Mutations in an antibody Fv and their predicted effects on binding to a DMP19 domain protein

The target was a DNA mimic protein DMP19 C-terminal domain-containing protein from Gammaproteobacteria, possibly represented by a single domain. Its binding site was largely helical and also took in several loops and the N-terminal segment.

Target sequence: MAQEYPASYDAVSEKYEAVGFSNLSEKEQAIYTIWWLEAEVNNGGFHQYFWNSSGDHAAFALKSLNNIGATKTASLLQQAIDVAFNGKLPESRLERQNHLKIDEVSKMDKLGDLDSEFYEYSENFYEMLDAYVAK

Starting Fv: VH: QVQLVQSGAEVKKPGASVKVSCKGSGYTFTSNFIHWVRQAPGQRLEWIGEINPPILLTKYNQKFKGRVTLTVDISASTAYMELSSLRSEDTAVYYCARLNKKLKSAFDIWGQGTLVTVSS VL: DVVMTQSPLSLPVTPGEPASISCRSSQSGLYEGDINNVNWYLQKPGQSPQLLIYGNSNRASGVPDRFSGSGSGTDFTLKISRVEAEDVGVYYCMQPHPLLKTFGQGTKVEIK

Folding the sequences together gives this model.
Amino acid sequence: MAQEYPASYDAVSEKYEAVGFSNLSEKEQAIYTIWWLEAEVNNGGFHQYFWNSSGDHAAFALKSLNNIGATKTASLLQQAIDVAFNGKLPESRLERQNHLKIDEVSKMDKLGDLDSEFYEYSENFYEMLDAYVAK
Amino acid sequence: QVQLVQSGAEVKKPGASVKVSCKGSGYTFTSNFIHWVRQAPGQRLEWIGEINPPILLTKYNQKFKGRVTLTVDISASTAYMELSSLRSEDTAVYYCARLNKKLKSAFDIWGQGTLVTVSS
Amino acid sequence: DVVMTQSPLSLPVTPGEPASISCRSSQSGLYEGDINNVNWYLQKPGQSPQLLIYGNSNRASGVPDRFSGSGSGTDFTLKISRVEAEDVGVYYCMQPHPLLKTFGQGTKVEIK
Repeated sequence: MAQEYPASYDAVSEKYEAVGFSNLSEKEQAIYTIWWLEAEVNNGGFHQYFWNSSGDHAAFALKSLNNIGATKTASLLQQAIDVAFNGKLPESRLERQNHLKIDEVSKMDKLGDLDSEFYEYSENFYEMLDAYVAK
Repeated sequence: QVQLVQSGAEVKKPGASVKVSCKGSGYTFTSNFIHWVRQAPGQRLEWIGEINPPILLTKYNQKFKGRVTLTVDISASTAYMELSSLRSEDTAVYYCARLNKKLKSAFDIWGQGTLVTVSS
Repeated sequence: DVVMTQSPLSLPVTPGEPASISCRSSQSGLYEGDINNVNWYLQKPGQSPQLLIYGNSNRASGVPDRFSGSGSGTDFTLKISRVEAEDVGVYYCMQPHPLLKTFGQGTKVEIK
């Protein structure tokens, strides 16, 4: 049967606007960061994800994907970090953007391959996220 | 050739439900999301929701949440939209569209549209 | 809550003349400095919408090069360098925002 996106995302997004990221619970942070990873990669790939403000939470998204057992998706995100940043996620958005400009054509090609793998949805990480949150 | 073919026009009374079908052909049906969009007479296009055929993941415009259900029959390469508790304001042409993630989430293929008329 | 606002809503043109359609997204739900991809569609009379431009400036397959798109941030433009009779219809911009796909009001282009 059809699986809806996490039912609590709307509530988490509203809370985020009120209190900011650091005042969300760990489970709320997982919902927020995984949702934005998926949304940005679908809109413009991993390159857009890292370029945009959503990329501020990439390290947390990676940790959350592993915590919920979405190891295939976590592997894709780690590979994208390796391609874009030589394995070390910059601390600031400006540094991320500067890194993305270095060897940009080669990075866009390699990130594009990872985008295509992400689009296969080889695991249902939203189902895993819902199960994790329900514990 | 890639195409989406929808079921025929429907006339319904207020309070009824309607189920519109959308059959995909000429491409791997599970490789793309199916979206639903409607257009009331003289109005702009309005997004209803999406379904990801491989894992059946759905997302709905909050305006319709609770009244709309999206489903897929993968073996028939067919998506369905069911809208319940119909009102006169739901009179519209309903489209299915294929979202292409490689085209920056553009709708590159559209069904021909299904007119749903809600009248007493 | 993202709102897409088109201008003008009605655009009568003489064949062979240029046309320009503006689309502005609201600031709500968008982050400053973020990449935002806007798509453009043409709905000819009695037909379904068809894709013209994706990712702000990329022409879809089979779309003539007289169509061009530009813009970034919150301001986007579709231009037709020389309008032809077959270009008649309603033009829509669309923001494929992850929470909600949002269309502009439409711009009706017609021959005067």

All structures were computer models, and every effect on binding was calculated from them rather than measured. Antibody residues are labelled heavy or light and numbered sequentially along each chain; residues without a chain label belong to the target.

Round 1 introduced heavy P54K and L57V into CDR-H2 of the starting Fv. Heavy Pro54 had no consistent contact, while heavy Leu57 lay against Tyr5 and Tyr126. Predicted affinity increased greatly, and the variant became the running best. Heavy Lys54 formed a salt bridge with Glu120 and hydrogen-bonded to its backbone, and heavy Val57 kept both tyrosine contacts. The new charge pair was a plausible cause, although neither mutation was tested alone.

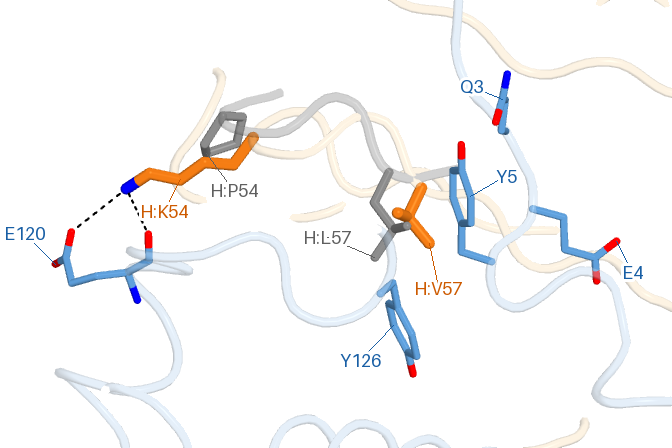
Heavy P54K and L57V near Tyr5, Glu120 and Tyr126, with old side chains gray, new ones orange and target residues blue. Each close-up shows one of several predicted models, with close polar atoms joined by dashes; the text counts only contacts that most of the models share.

Round 2 made heavy K101Q in CDR-H3, where the lysine had hydrogen-bonded to Asn42 and rested against it and Tyr119. Predicted binding improved, and the mutation was carried forward. Glutamine kept the packing without the hydrogen bond, while heavy Lys102 reached Tyr119 and the heavy Ile55 backbone bonded to Asn124. Removing a charge from this lysine-rich loop may have helped it settle.

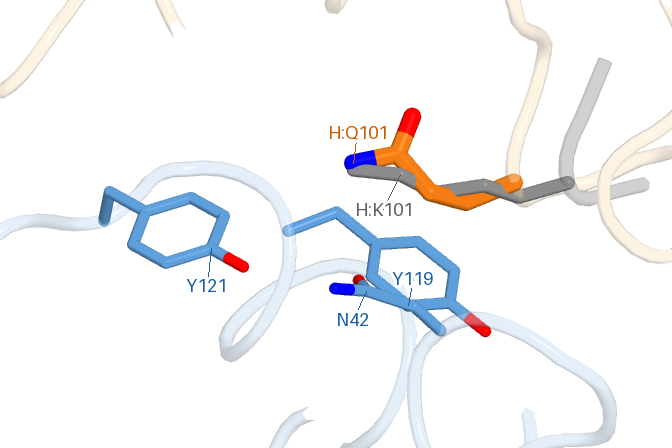
Heavy K101Q beside Asn42, Tyr119 and Tyr121.

Round 3 combined heavy N52Y with light L30W and D34W. Heavy Asn52 had grazed Tyr121, and light Leu30 had contacted Trp36. Light Asp34, in CDR-L1, had paired with Arg93, touched Asn52 and bonded to the Ser53 backbone. The variant was a far poorer predicted binder. Heavy Tyr52 bonded to the Tyr119 backbone, but both tryptophans made only marginal contact. Losing the aspartate's polar network probably contributed.

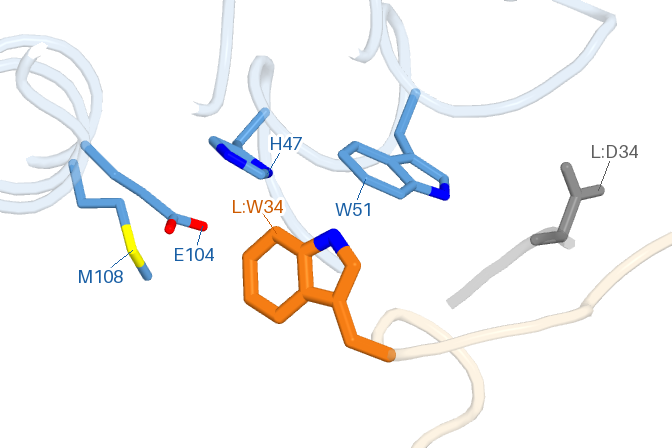
Light D34W near His47, Trp51, Glu104 and Met108, with the old binder overlaid on the new pose.

Round 4 tested heavy S105V with light N37G and P96G. Heavy Ser105 had hydrogen-bonded to the Asn42 backbone, light Asn37 to Gln48, and the light Pro96 backbone to Asn43. Predicted affinity decreased. The valine leaned on Asn43 and light Gly96 kept the backbone bond, but the other two bonds disappeared. Their loss, or the flexibility of two glycines, could explain the decline.

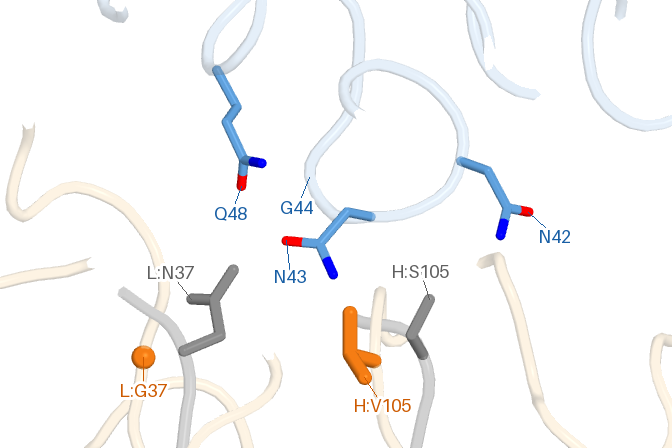
Heavy S105V and light N37G with Asn42, Asn43, Gly44 and Gln48.

In round 5, heavy K59N and S105T accompanied light Y31I. Heavy Lys59 had lain against Trp35 and formed a salt bridge with Glu38, heavy Ser105 had bonded to Asn42, and light Tyr31 had touched Ser53. Predicted binding was sharply reduced. Heavy Asn59 bonded to Trp35 and heavy Thr105 to the Asn43 backbone, while light Ile31 found no stable partner. The new bonds apparently could not replace the lost salt bridge and aromatic packing.

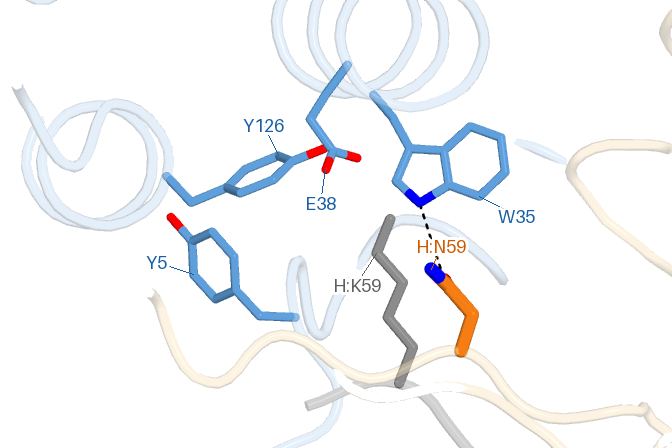
Heavy K59N among Tyr5, Trp35, Glu38 and Tyr126.

Round 6 made light L99K in CDR-L3, replacing a leucine that sat against Trp35. Predicted binding was essentially unchanged, and the running best stood. Lysine contacted both Tyr9 and Trp35, suggesting that its aliphatic stem could stand in for leucine.

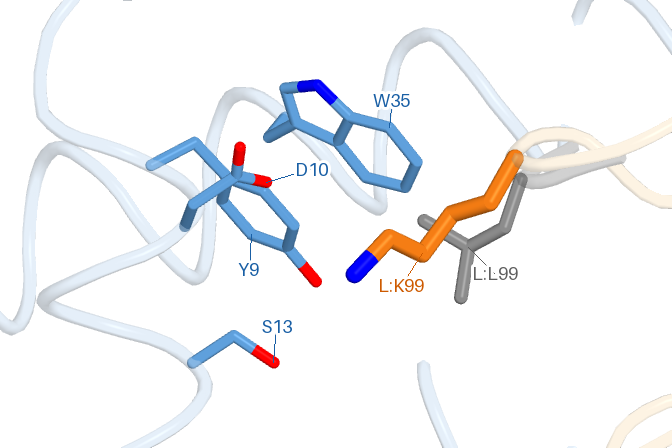
Light L99K near Tyr9, Asp10, Ser13 and Trp35.

Round 7 brought together heavy F33L, K102S and S105R. The phenylalanine had contacted Asn42 and Tyr121, the lysine Tyr119, and the serine the Asn42 backbone. The result was a poorer predicted binder. Heavy Arg105 preserved the bond to Asn42 and added packing, but heavy Leu33 only brushed Asn42 and heavy Ser102 made no lasting contact. Reduced coverage of the two target tyrosines was a likely cost.

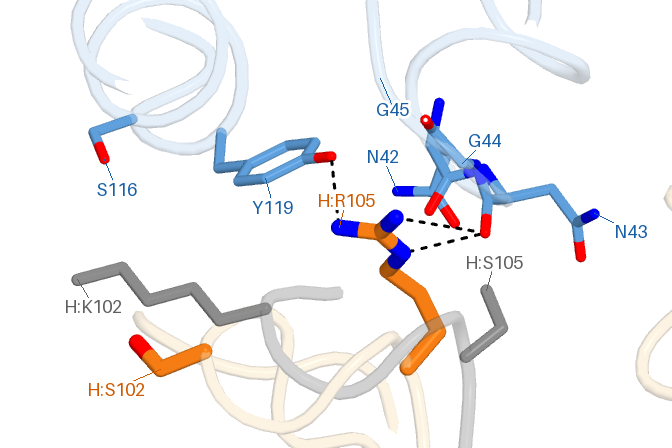
Heavy S105R and K102S with Asn42, Asn43, Ser116 and Tyr119.

Round 8 changed one residue, light D34L. The aspartate had engaged Asn52, Ser53 and Arg93 while lying near the like charge of Glu40. Predicted affinity decreased. Leucine held no regular contact with the target, so the salt bridge and hydrogen bond appeared to be worth more than any relief from repulsion.

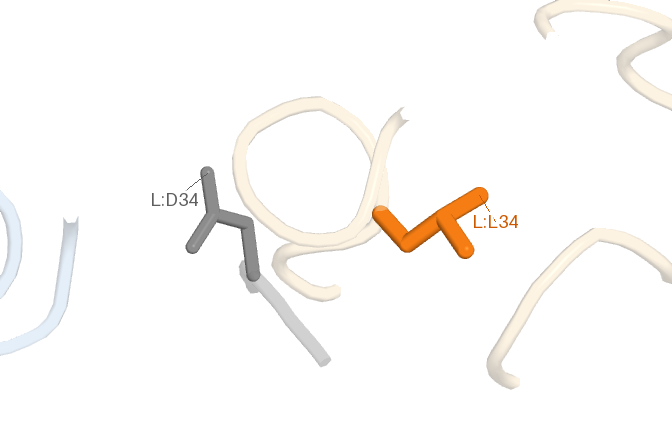
Light D34L, with the old binder overlaid on the new pose and no target residue near enough to draw.

Round 9 joined heavy T58V to light Y31F and E32L. Heavy Thr58 had hydrogen-bonded to the backbone from Gln3 to Tyr5, light Tyr31 had touched Ser53, and the light Glu32 backbone had bonded to Arg93. Predicted binding stayed about the same, and the mutations were not kept. Heavy Val58 retained the main-chain pairing with Gln3 and light Phe31 still met Ser53, though light Leu32 scarcely reached Arg93. Both lost hydroxyls therefore seemed dispensable.

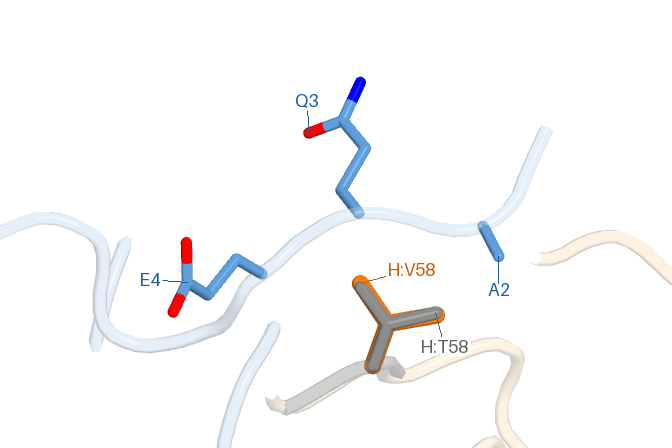
Heavy T58V alongside Ala2, Gln3 and Glu4.

Round 10 introduced heavy S105Y with light N36Y and P96N. Heavy Ser105 had bonded to the Asn42 backbone and the light Pro96 backbone to Asn43, whereas light Asn36 had no persistent partner. This variant was a better predicted binder and became the running best. Heavy Tyr105 lay along Asn42 to Gly45 and bonded to the Val41 backbone. Light Tyr36 hydrogen-bonded to Glu40 and packed against it and Gln48, and light Asn96 added a bond to Asn43. Broader coverage of this polar patch probably helped, but the contributions were not separated.

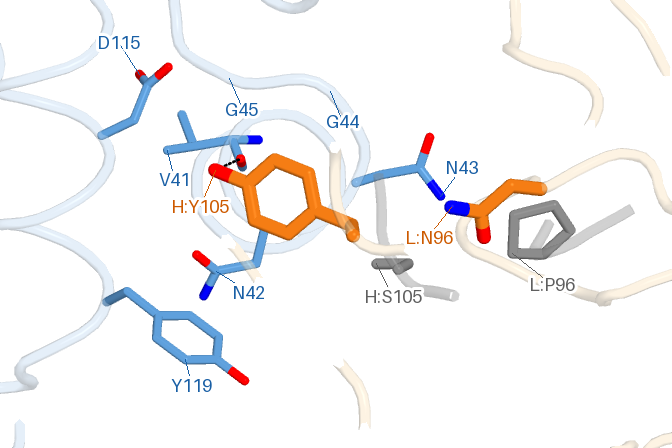
Heavy S105Y and light P96N with Val41 to Gly45, Asp115 and Tyr119.

Round 11 made light N96L, replacing an asparagine that bonded to Asn43 through both backbone and side chain. There was no appreciable change in predicted affinity, and asparagine was retained. Leucine only skimmed Asn43, implying that those bonds contributed little or were offset by a new contact between light Pro98 and Glu40.

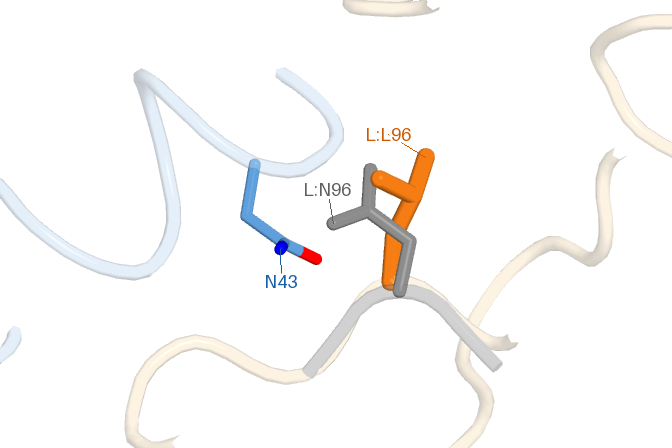
Light N96L next to Asn43.

Round 12 paired heavy N52G with light E32Q. Heavy Asn52 had rested on Tyr121, and the light Glu32 backbone had bonded to Arg93. Predicted binding was effectively unchanged, leaving the running best in place. Glycine gave up the Tyr121 contact, while glutamine kept the Arg93 bond and added one to Ser53. The effects may have been small or may have cancelled.

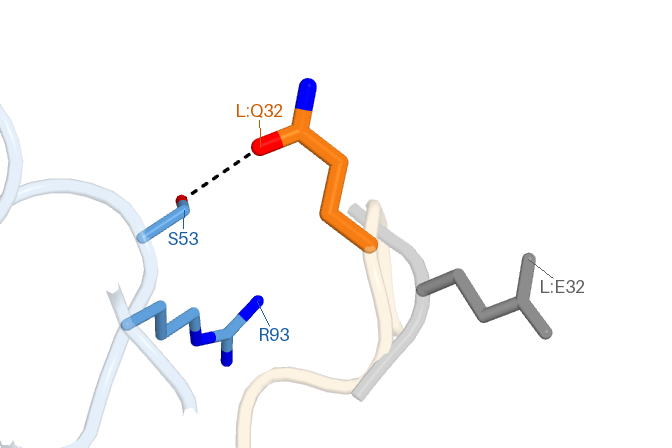
Light E32Q with Ser53 and Arg93.

Round 13 tested heavy Q101K and Y105V with light P98V. Heavy Gln101 had contacted Ser116 and Tyr119, heavy Tyr105 had covered Val41 to Gly45, and light Pro98 had nestled against Trp36, Ala39 and Asn43. Predicted affinity decreased steeply. The Fv shifted on the target, and although heavy Lys101 bonded to Asn42, both valines made only slight contact with Asn43. Lost packing in either CDR3 loop could have been responsible.

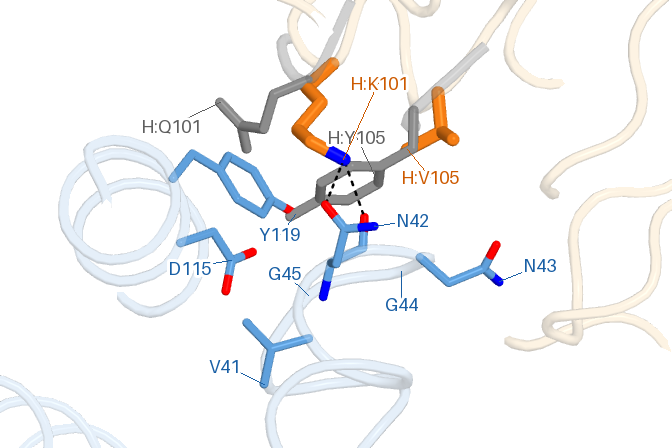
Heavy Y105V and Q101K near Val41 to Gly45, Asp115 and Tyr119.

Round 14 combined heavy K59V with light H97L and P98S. Heavy Lys59 had engaged Trp35 and Glu38, light His97 had grazed Trp36 and Asn43, and light Pro98 had packed against both of those and Ala39. A much poorer predicted binder resulted. Heavy Val59 kept Trp35 but lost the salt bridge, and the binding orientation changed, placing light Leu97 at Trp51 and Asn52 and leaving light Ser98 with only glancing contacts. Displacement of CDR-L3 and the missing charge pair may both have mattered.

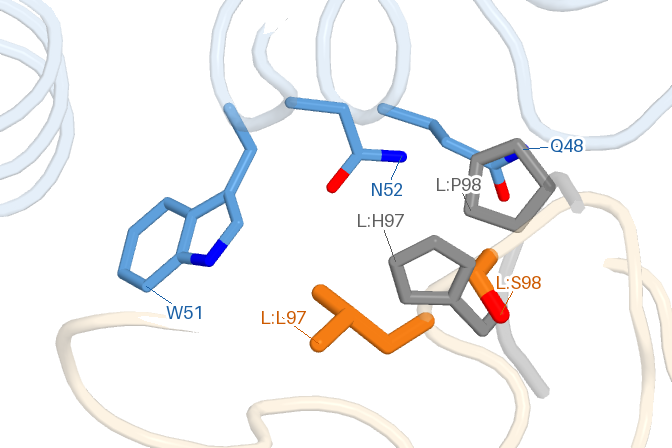
Light P98S and H97L near Gln48, Trp51 and Asn52, with the old binder overlaid on the new pose.

In round 15, heavy Q101Y and Y105S came with light E32S. The original residues had contacted Ser116 and Tyr119, the Val41 to Gly45 stretch, and Arg93, respectively. Predicted affinity remained about level, and the variant was not adopted. Heavy Tyr101 lay against Tyr119, both new heavy-chain residues hydrogen-bonded to Asn42, and light Ser32 hardly touched Arg93. The bonds to Asn42 may have compensated for the smaller side chain at heavy position 105.

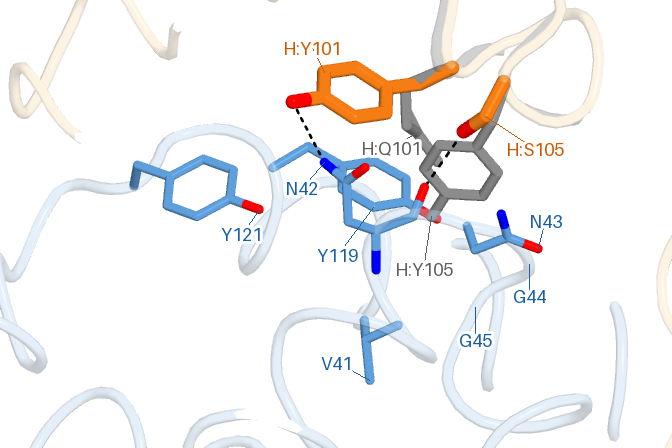
Heavy Y105S and Q101Y with Val41 to Gly45, Tyr119 and Tyr121.

Round 16 made light P98V alone, at the proline seated against Trp36, Ala39 and Asn43. Predicted binding was greatly reduced. The Fv moved, valine made only faint contact with Asn43, Gln48 and Asn52, and heavy Phe33 and heavy Asn52 both lost Tyr121. This mutation alone could thus account for the decline in round 13. The proline ring probably held CDR-L3 in a shape that positioned both chains.

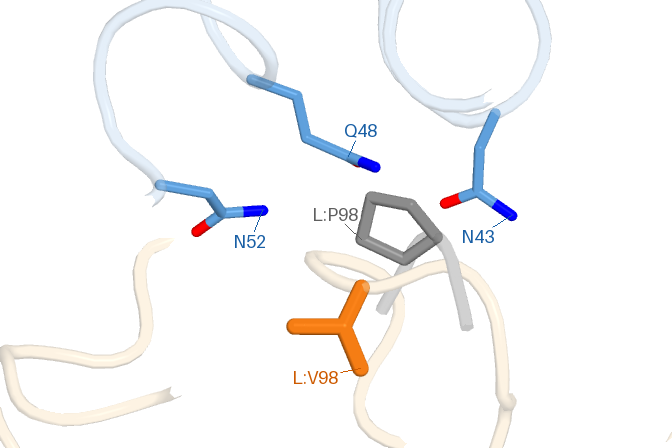
Light P98V near Asn43, Gln48 and Asn52, with the old binder overlaid on the new pose.

Round 17 paired heavy T58V and Y105S. The threonine had bonded to the backbone of Gln3 and Glu4, and the tyrosine had spanned Val41 to Gly45. Predicted binding was about the same, and neither mutation was kept. Valine preserved the main-chain pairing with Gln3, while serine bonded to the backbone of Asn42 and Asn43, apparently a workable alternative to tyrosine packing.

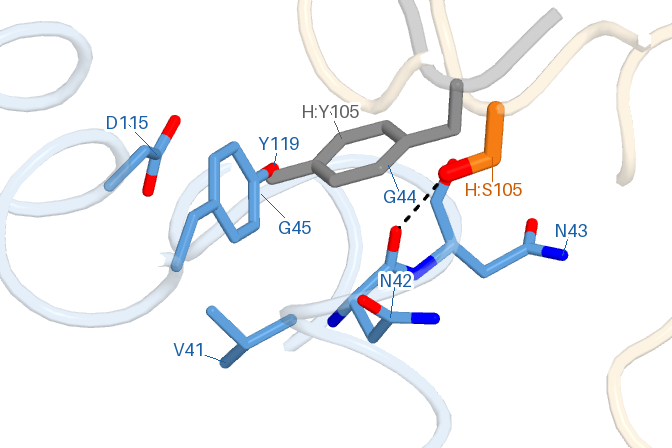
Heavy Y105S beside Val41 to Gly45, Asp115 and Tyr119.

The best design overall came from round 10 and was a far better predicted binder than the starting Fv, with a confidently modelled interface. It carried heavy P54K, L57V, K101Q and S105Y, together with light N36Y and P96N.

Final Fv: VH: QVQLVQSGAEVKKPGASVKVSCKGSGYTFTSNFIHWVRQAPGQRLEWIGEINPKILVTKYNQKFKGRVTLTVDISASTAYMELSSLRSEDTAVYYCARLNQKLKYAFDIWGQGTLVTVSS VL: DVVMTQSPLSLPVTPGEPASISCRSSQSGLYEGDIYNVNWYLQKPGQSPQLLIYGNSNRASGVPDRFSGSGSGTDFTLKISRVEAEDVGVYYCMQNHPLLKTFGQGTKVEIK

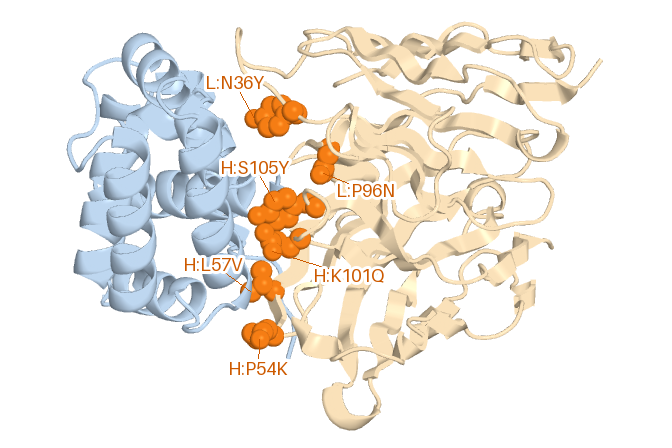
The final complex, with the target pale blue, the binder pale orange and side chains that differ from the start as orange spheres.

Taken together, the predictions favored two light-chain anchors, each supported by a single mutation: proline at light position 98 against Trp36, Ala39 and Asn43, and aspartate at light position 34 facing Arg93 and Ser53. In CDR-H2 they favored lysines at heavy positions 54 and 59, opposite Glu120 and Glu38, although that evidence came from combined mutations. The same loop paired its backbone with Gln3 and presented aliphatic side chains to Tyr5, Tyr121 and Tyr126.

Around the central polar patch, the predictions preferred neutral glutamine to lysine at heavy position 101. Tyrosine and serine, both able to hydrogen-bond to the target backbone, suited heavy position 105; valine, threonine and arginine appeared there only in poorer predicted binders that carried other mutations. Aromatic residues at heavy position 33 and light position 36 also seemed useful, though neither was tested alone. Heavy position 58 and light positions 32, 96 and 99 tolerated some substitution. The changes to avoid, on this modelled evidence, were replacing light Pro98, putting a hydrophobic residue in place of light Asp34 and, less certainly, removing the charge of heavy Lys59.